How does a small helical protein hold on to a surface that is part oily and part charged? This site on a PIG-L family deacetylase from Actinomycetospora mixes small nonpolar side chains with glutamines, arginines and an aspartate, so a binder has to match both shape and polarity.

The target sequence: MTRDLTGPGTAEARWRDSAFLAALPRVAPADVRPSGRAVVVAPHPDDETLGAGGTLAAWASGAEPLDLVVVAVTDGEASHPDSPTLGREELAVRRDEERRRALAALGLDDAAPGDAAPGDVTPADAAPRRSTVTVVRAGLPDGGVAGHRGALTEVLDDVLHPGDTVLAPVTGDGHPDHDVVAEVAADAADRHGVALWRYAIWLWHWADPLTTDDAGTPAVPHDDAVAVTLPEAALRAKQDAVACFTTQVQPLSADPRDASILPPEVLARLLRDVEVLWRTGP

The starting 65-residue minibinder: MIMTEEEQLERERQELDEIERIAEEKKDAAEVKEIVEYLLNNFPFDNEEEKLLFFALYVRLVAMT

Predicted structure:
Amino acid sequence: MTRDLTGPGTAEARWRDSAFLAALPRVAPADVRPSGRAVVVAPHPDDETLGAGGTLAAWASGAEPLDLVVVAVTDGEASHPDSPTLGREELAVRRDEERRRALAALGLDDAAPGDAAPGDVTPADAAPRRSTVTVVRAGLPDGGVAGHRGALTEVLDDVLHPGDTVLAPVTGDGHPDHDVVAEVAADAADRHGVALWRYAIWLWHWADPLTTDDAGTPAVPHDDAVAVTLPEAALRAKQDAVACFTTQVQPLSADPRDASILPPEVLARLLRDVEVLWRTGP
Amino acid sequence: MIMTEEEQLERERQELDEIERIAEEKKDAAEVKEIVEYLLNNFPFDNEEEKLLFFALYVRLVAMT
Repeated sequence: MTRDLTGPGTAEARWRDSAFLAALPRVAPADVRPSGRAVVVAPHPDDETLGAGGTLAAWASGAEPLDLVVVAVTDGEASHPDSPTLGREELAVRRDEERRRALAALGLDDAAPGDAAPGDVTPADAAPRRSTVTVVRAGLPDGGVAGHRGALTEVLDDVLHPGDTVLAPVTGDGHPDHDVVAEVAADAADRHGVALWRYAIWLWHWADPLTTDDAGTPAVPHDDAVAVTLPEAALRAKQDAVACFTTQVQPLSADPRDASILPPEVLARLLRDVEVLWRTGP
Repeated sequence: MIMTEEEQLERERQELDEIERIAEEKKDAAEVKEIVEYLLNNFPFDNEEEKLLFFALYVRLVAMT
């Protein structure tokens, strides 16, 4: 369901003071680390960082190198659609550069395109290496992913291999692109028989920890959710990575059409010392 | 002064870390955040790495408040 994401949203203090976060099982990043390759499906540049960046950083700094693929569904080119400062094409280029810097801040080295090919990650004949990331740009229109479900399906079918773990937006995150990606990623994970984890971005904005449906079911699901407790170094890595998204964190200019996408009220919900992940299949 | 660009950035990083520490100790992170935000919006940074150091401070100050 598409949600109204204007305004400051639910205050982080309200989430912090609620029983919702306190009731979640706490896990260390190592306890939920994929045994194989991780594949993060990110509707827009920054979603992988905002939703799971601390967890990714903790995995990347572990004893075994992490092999990460980021599926960049869109280039985020429509975040400021009426900007008098940056056009869509220039914004796409800038957001790609910001993401590259952010992934490096998380401890992930940019891999050559062939090095992260499915099935070849950490082959037995390769020298030990640092944690790496490959970004696969699907190039679908920002704000228009619903019209391109087939294309997204094809990208995911090309990327996913046995043993992968997929991270994708939680169902009902509330942004239309996120909701479509959540659905398509779930179908792909099921068809490929791979594990699926969920992360949230906008859920924290529109949802309220005390709101329930008519049956008394909380709007934010508890089932299969864990709070990944971020080590201090991982939290600082996330903070450094988020700071790389300068076009999103700050206004592009004083013009209202250039207003920040990630003002302090939004960021506060995404800079906790935990990250919530849902395990919702297979 | 004959400091390299890398040495200048490292000194600046240390100074910004100290500003972060003082903001936490004196519990004035919100006020310091507003000052850093003003600089990011209005100061004509000509070094992208320096600008990113100020963005990192800003994000850390947001996390404190």

Every structure here is a model, and each gain, loss or tie in binding is computed rather than measured. Each trial makes its swaps in the parent sequence, the best design so far. Residues numbered above 100 are the target's, and the rest are the binder's.

Problem: Would L40V/E48D/R60H change how the binder holds the target?

Solution: Yes, predicted binding is far weaker. In the parent, Leu40 on helix 2 rests against target Gln250. On helix 3, Glu48 grazes Arg101, while Arg60 forms a salt bridge with Asp240 and a hydrogen bond with Gln239. All three replacements are shorter, but the variant yields no reliable pose to show which matters.

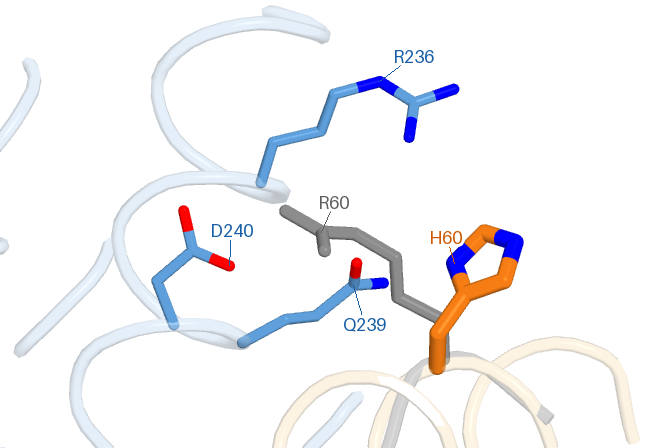
R60H beside target Arg236, Gln239 and Asp240, with the old side chain gray, the new one orange and target residues blue. Here and below, any dashes link polar atoms that lie close in one sampled model; only those that persist from model to model count as bonds in the text.

Problem: Does F43I improve binding?

Solution: Yes, in the prediction, and it becomes the parent sequence. Neither side chain at this loop position makes steady contact with the target. Binder Tyr58, however, now packs against and hydrogen bonds to Gln250, which suggests an indirect effect.

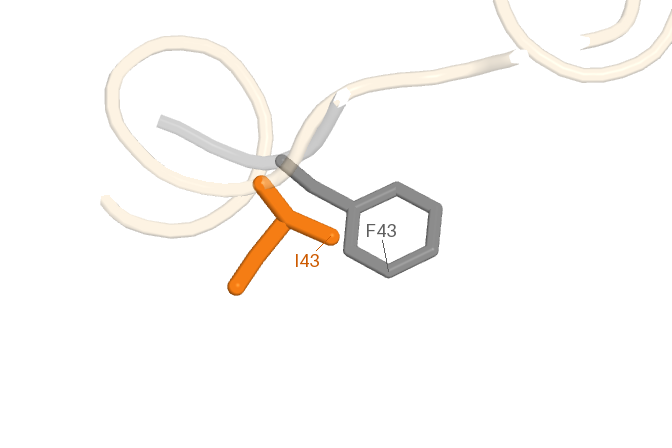
F43I, with no target residue close enough to draw.

Problem: Does D17V/E20Q/L52V reduce affinity?

Solution: Yes, predicted affinity falls sharply. The swaps remove two helix 1 acids near target Arg236, including the Glu20 salt bridge, and shorten Leu52, which leans on Arg101 from helix 3. Without a trustworthy pose, lost charge and lost packing cannot be separated.

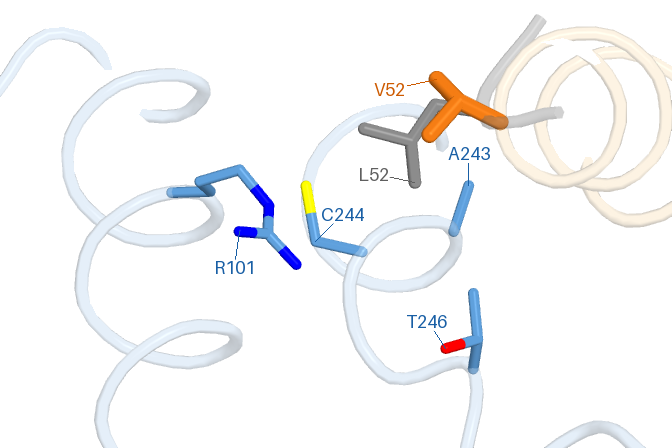
L52V near target Arg101, Ala243, Cys244 and Thr246.

Problem: Would D17F/L52K/Y58F make the binder bind any differently?

Solution: Yes, much more weakly by prediction, with no dependable pose. Phe17 replaces an acid near target Arg236, Lys52 brings positive charge toward Arg101, and Phe58 lacks the hydroxyl that could bond to Gln250. Any of these might contribute.

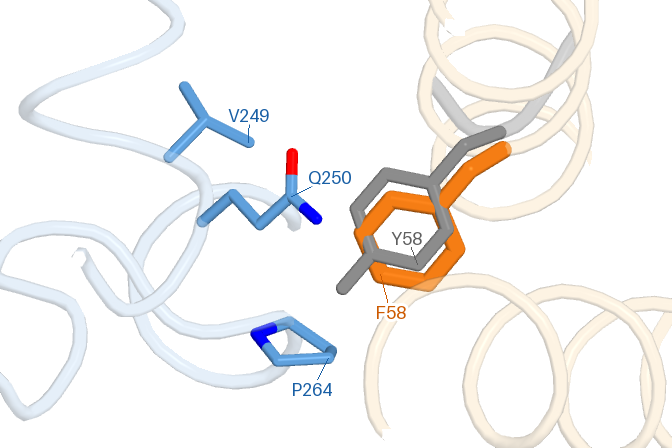
Y58F near target Val249, Gln250 and Pro264.

Problem: Does F54Y/F55M/V59I strengthen binding?

Solution: Yes, the predicted gain is large, and all three helix 3 swaps carry forward. Ile59 keeps valine's contacts with target Gln239, Val242, Ala243 and Leu271, and its extra carbon lets it reach Val249. Flexible Met55 covers the same residues as phenylalanine, while position 54 stays off the interface. Gln250 trades its Tyr58 contacts for hydrogen bonds to binder Lys51 and the Leu40 backbone. Better filling of the nonpolar patch is a plausible cause, though no swap is tested alone.

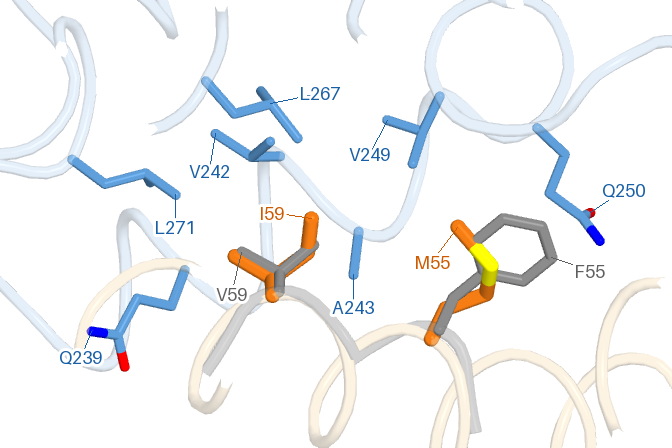
V59I and F55M among target Gln239, Val242, Ala243, Val249, Gln250, Leu267 and Leu271.

Problem: Does K33N/E48N/L52N lower affinity?

Solution: Yes, the model puts it far lower. None of the asparagines holds a steady contact, so Leu52's packing on target Arg101 goes, along with light touches from Glu48 and helix 2's Lys33. Binder Asp17 and Glu20 also lose salt bridges to Arg236. New contacts at Pro264 and Gln250 apparently cannot compensate.

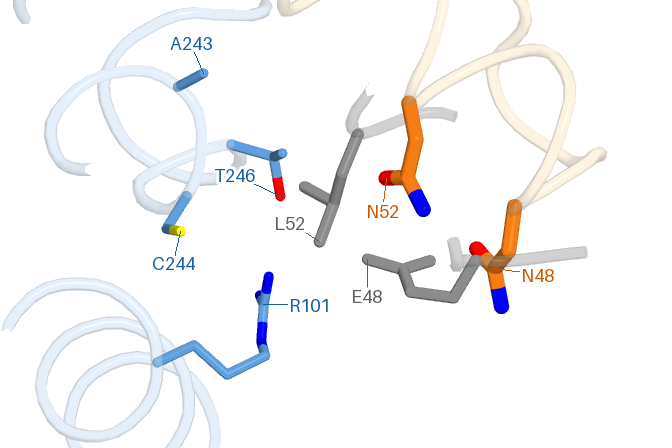
L52N and E48N near target Arg101, Ala243, Cys244 and Thr246.

Problem: Would E49Y/Y58I/R60L alter the binder's grip?

Solution: Yes, the computed grip is far weaker, and no credible pose emerges. These helix 3 swaps remove the charges behind two salt bridges, Glu49 to target Arg101 and Arg60 to Asp240, and replace the ring resting on Val249. Uncharged side chains probably suit those charged partners poorly.

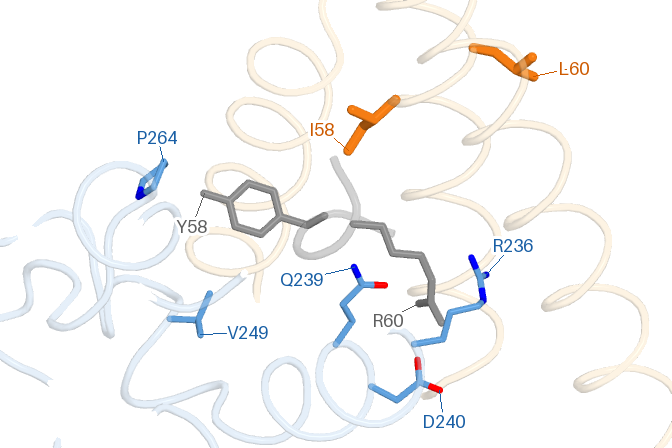
R60L and Y58I laid onto the parent's pose, near target Arg236, Gln239, Asp240, Val249 and Pro264.

Problem: Does E49G/L52F/R60Y improve binding?

Solution: No, predicted binding is much worse. Gly49 cannot bridge to target Arg101, Phe52 leaves Arg101 for Asp240 and Ala243, and Tyr60 only brushes Arg236 and Gln239. The binder shifts and loses contacts with Gln250 too. Aromatic bulk seems a poor exchange for paired charges.

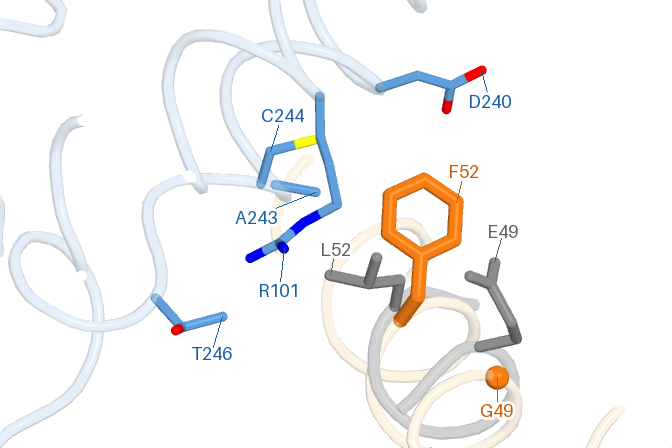
L52F and E49G near target Arg101, Asp240, Ala243, Cys244 and Thr246.

Problem: Does K33P/E48Q/V62T reduce affinity?

Solution: Yes, steeply in the prediction. Proline may disrupt helix 2, Gln48 drops a negative charge near target Arg101, and Thr62 puts a hydroxyl where valine meets nonpolar Pro264 and Leu271. No convincing pose is available to test these explanations.

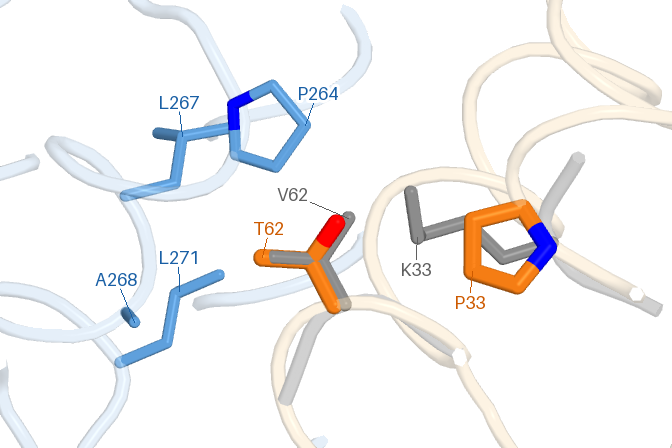
V62T and K33P near target Pro264, Leu267, Ala268 and Leu271.

Problem: Would E12L/K27G/L52I leave the binder binding any differently?

Solution: Yes, more strongly in the model, making this the new parent sequence. Ile52 still packs on target Arg101 and adds Ala243 and Cys244, although binder Met55 loses Thr246. Isoleucine's branching may fit better here, but the swaps at 12 in helix 1 and 27 in a loop, neither in steady target contact, could also help.

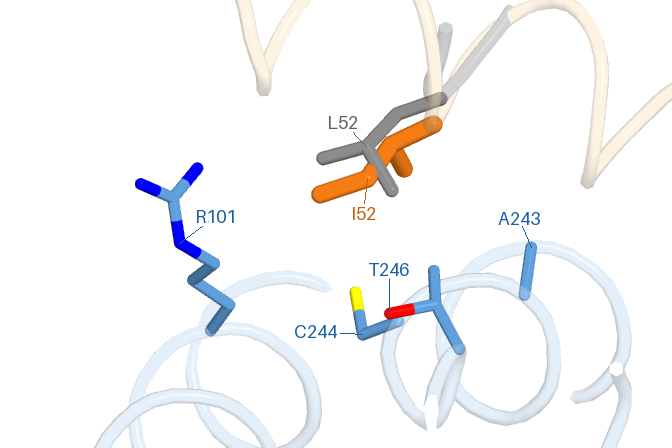
L52I near target Arg101, Ala243, Cys244 and Thr246.

Problem: Does I52H strengthen binding?

Solution: No, it is predicted to be roughly neutral, so Ile52 stays. Histidine keeps target Ala243 and Cys244 and hydrogen bonds to the Asp240 backbone, while Met55 regains Thr246. That may offset the lost packing on Arg101 and the broken Glu49 salt bridge.

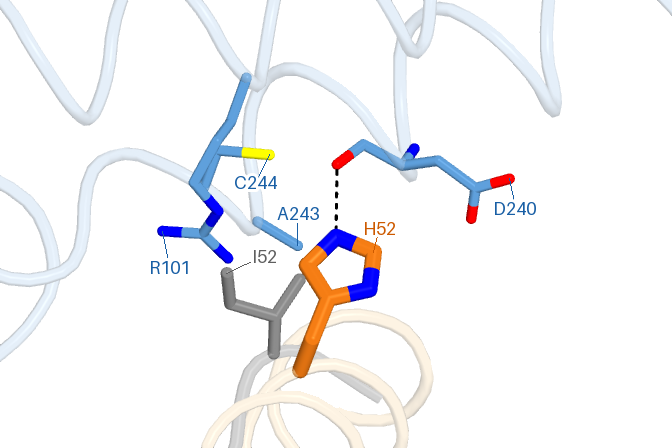
I52H near target Arg101, Asp240, Ala243 and Cys244.

Problem: Does R60N lower affinity?

Solution: Yes, this single swap causes a large predicted drop. Asparagine still touches target Gln239 but loses the hydrogen bond to it and the salt bridge to Asp240. The Asp17 bridge to Arg236 disappears too. Arginine's reach and charge seem to outweigh any repulsion from nearby Arg236, which fits the earlier results with histidine, leucine and tyrosine here.

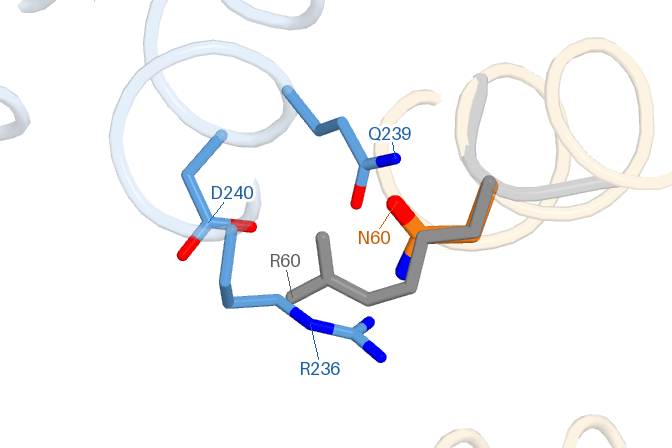
R60N beside target Arg236, Gln239 and Asp240.

Problem: Would E49D/Y58R/R60N change binding?

Solution: Yes, it is expected to be far weaker, and no pose is reliable. Asp49 shortens the acid facing target Arg101, and Arg58 brings charge to nonpolar Val249. R60N alone could explain the loss, so we learn little about its companions.

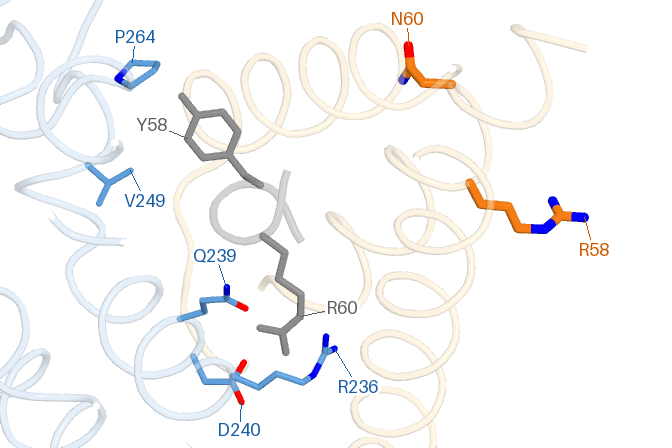
R60N and Y58R laid onto the parent's pose, near target Arg236, Gln239, Asp240, Val249 and Pro264.

Problem: Does I2K/K51Q/I59V improve binding?

Solution: No, computed binding is far worse. Position 2 has no steady contact, and Gln51 preserves lysine's contacts with target Thr246 and Gln250. Val59, though, no longer reaches Val249, again hinting that isoleucine's extra carbon matters. Elsewhere, Asp17 loses Arg236, and Gln250 exchanges binder Leu40 and Asn41 for Ile43 and Phe45.

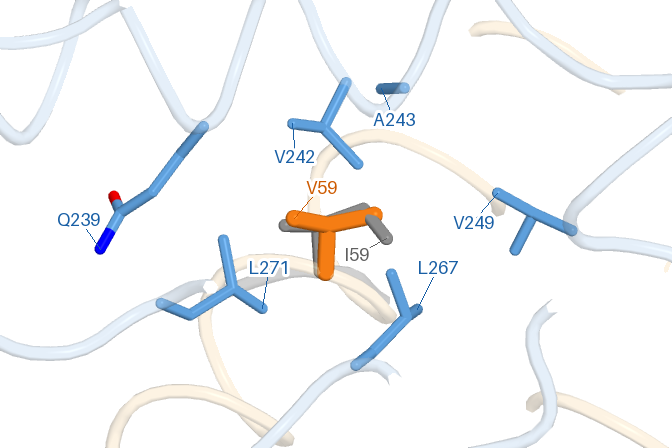
I59V among target Gln239, Val242, Ala243, Val249, Leu267 and Leu271.

Problem: Does E20R/E49D/V62I reduce affinity?

Solution: No, predicted affinity is about the same, and the parent stays. Arg20 replaces a salt bridge to target Arg236 with a like charge, Asp49 still bridges to Arg101, and Ile62 adds Leu267 to valine's contacts. The effects may be small or may cancel.

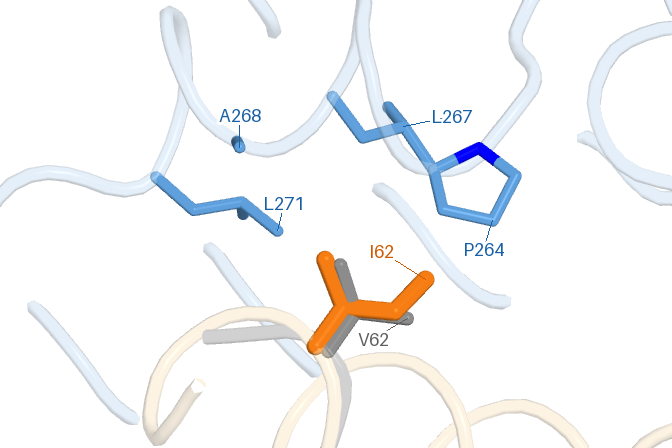
V62I near target Pro264, Leu267, Ala268 and Leu271.

Problem: Would E20H make the binder bind any differently?

Solution: No, the prediction is essentially unchanged, and Glu20 stays. Histidine gives up the salt bridge to target Arg236 without gaining a steady contact. That bridge looks dispensable, perhaps because binder Asp17 pairs with the same arginine in the parent.

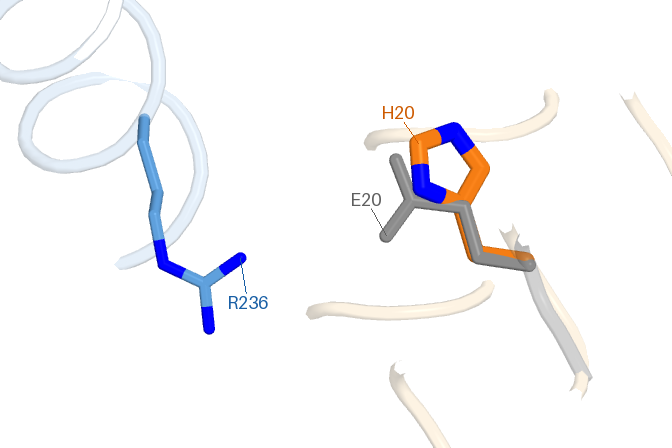
E20H near target Arg236.

The best design carries E12L/K27G/F43I/L52I/F54Y/F55M/V59I. It has a confidently modelled interface and is predicted to bind far better than the start.

Its sequence: MIMTEEEQLERLRQELDEIERIAEEKGDAAEVKEIVEYLLNNIPFDNEEEKILYMALYIRLVAMT

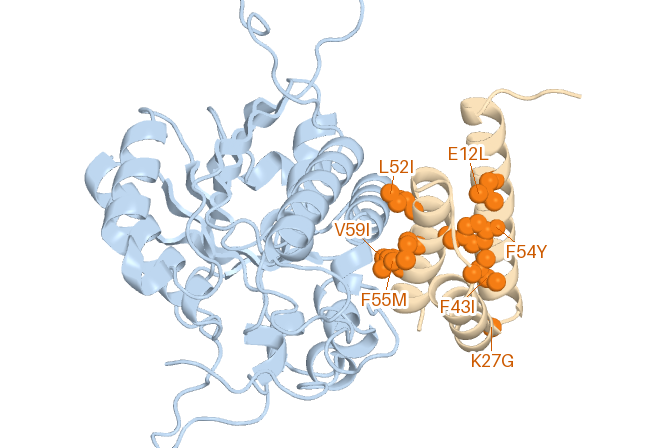
The final complex, with the target pale blue, the binder pale orange and side chains that differ from the start as orange spheres.

So what does this target want? The predictions favor an interface carried by helix 3, with the clearest case for a long, positive side chain at 60, where arginine meets target Asp240 and Gln239. They also favor nonpolar packing, with Ile59 reaching Val249, Met55 over Ala243, and valine or isoleucine at 62 against Pro264 and Leu271. Position 52 accepts isoleucine or histidine against Ala243 and Cys244.

Around that core, the favored design offers Asn41, Lys51 and the Leu40 backbone to target Gln250, and acids to the target's arginines, though the bridges from 20 and 49 can each be lost at little predicted net cost. Above all, the predictions argue against replacing Arg60. Shrinking Ile59, replacing Tyr58, making 62 polar, or putting valine, lysine, asparagine or phenylalanine at 52 also look risky, although each was tried only alongside other swaps.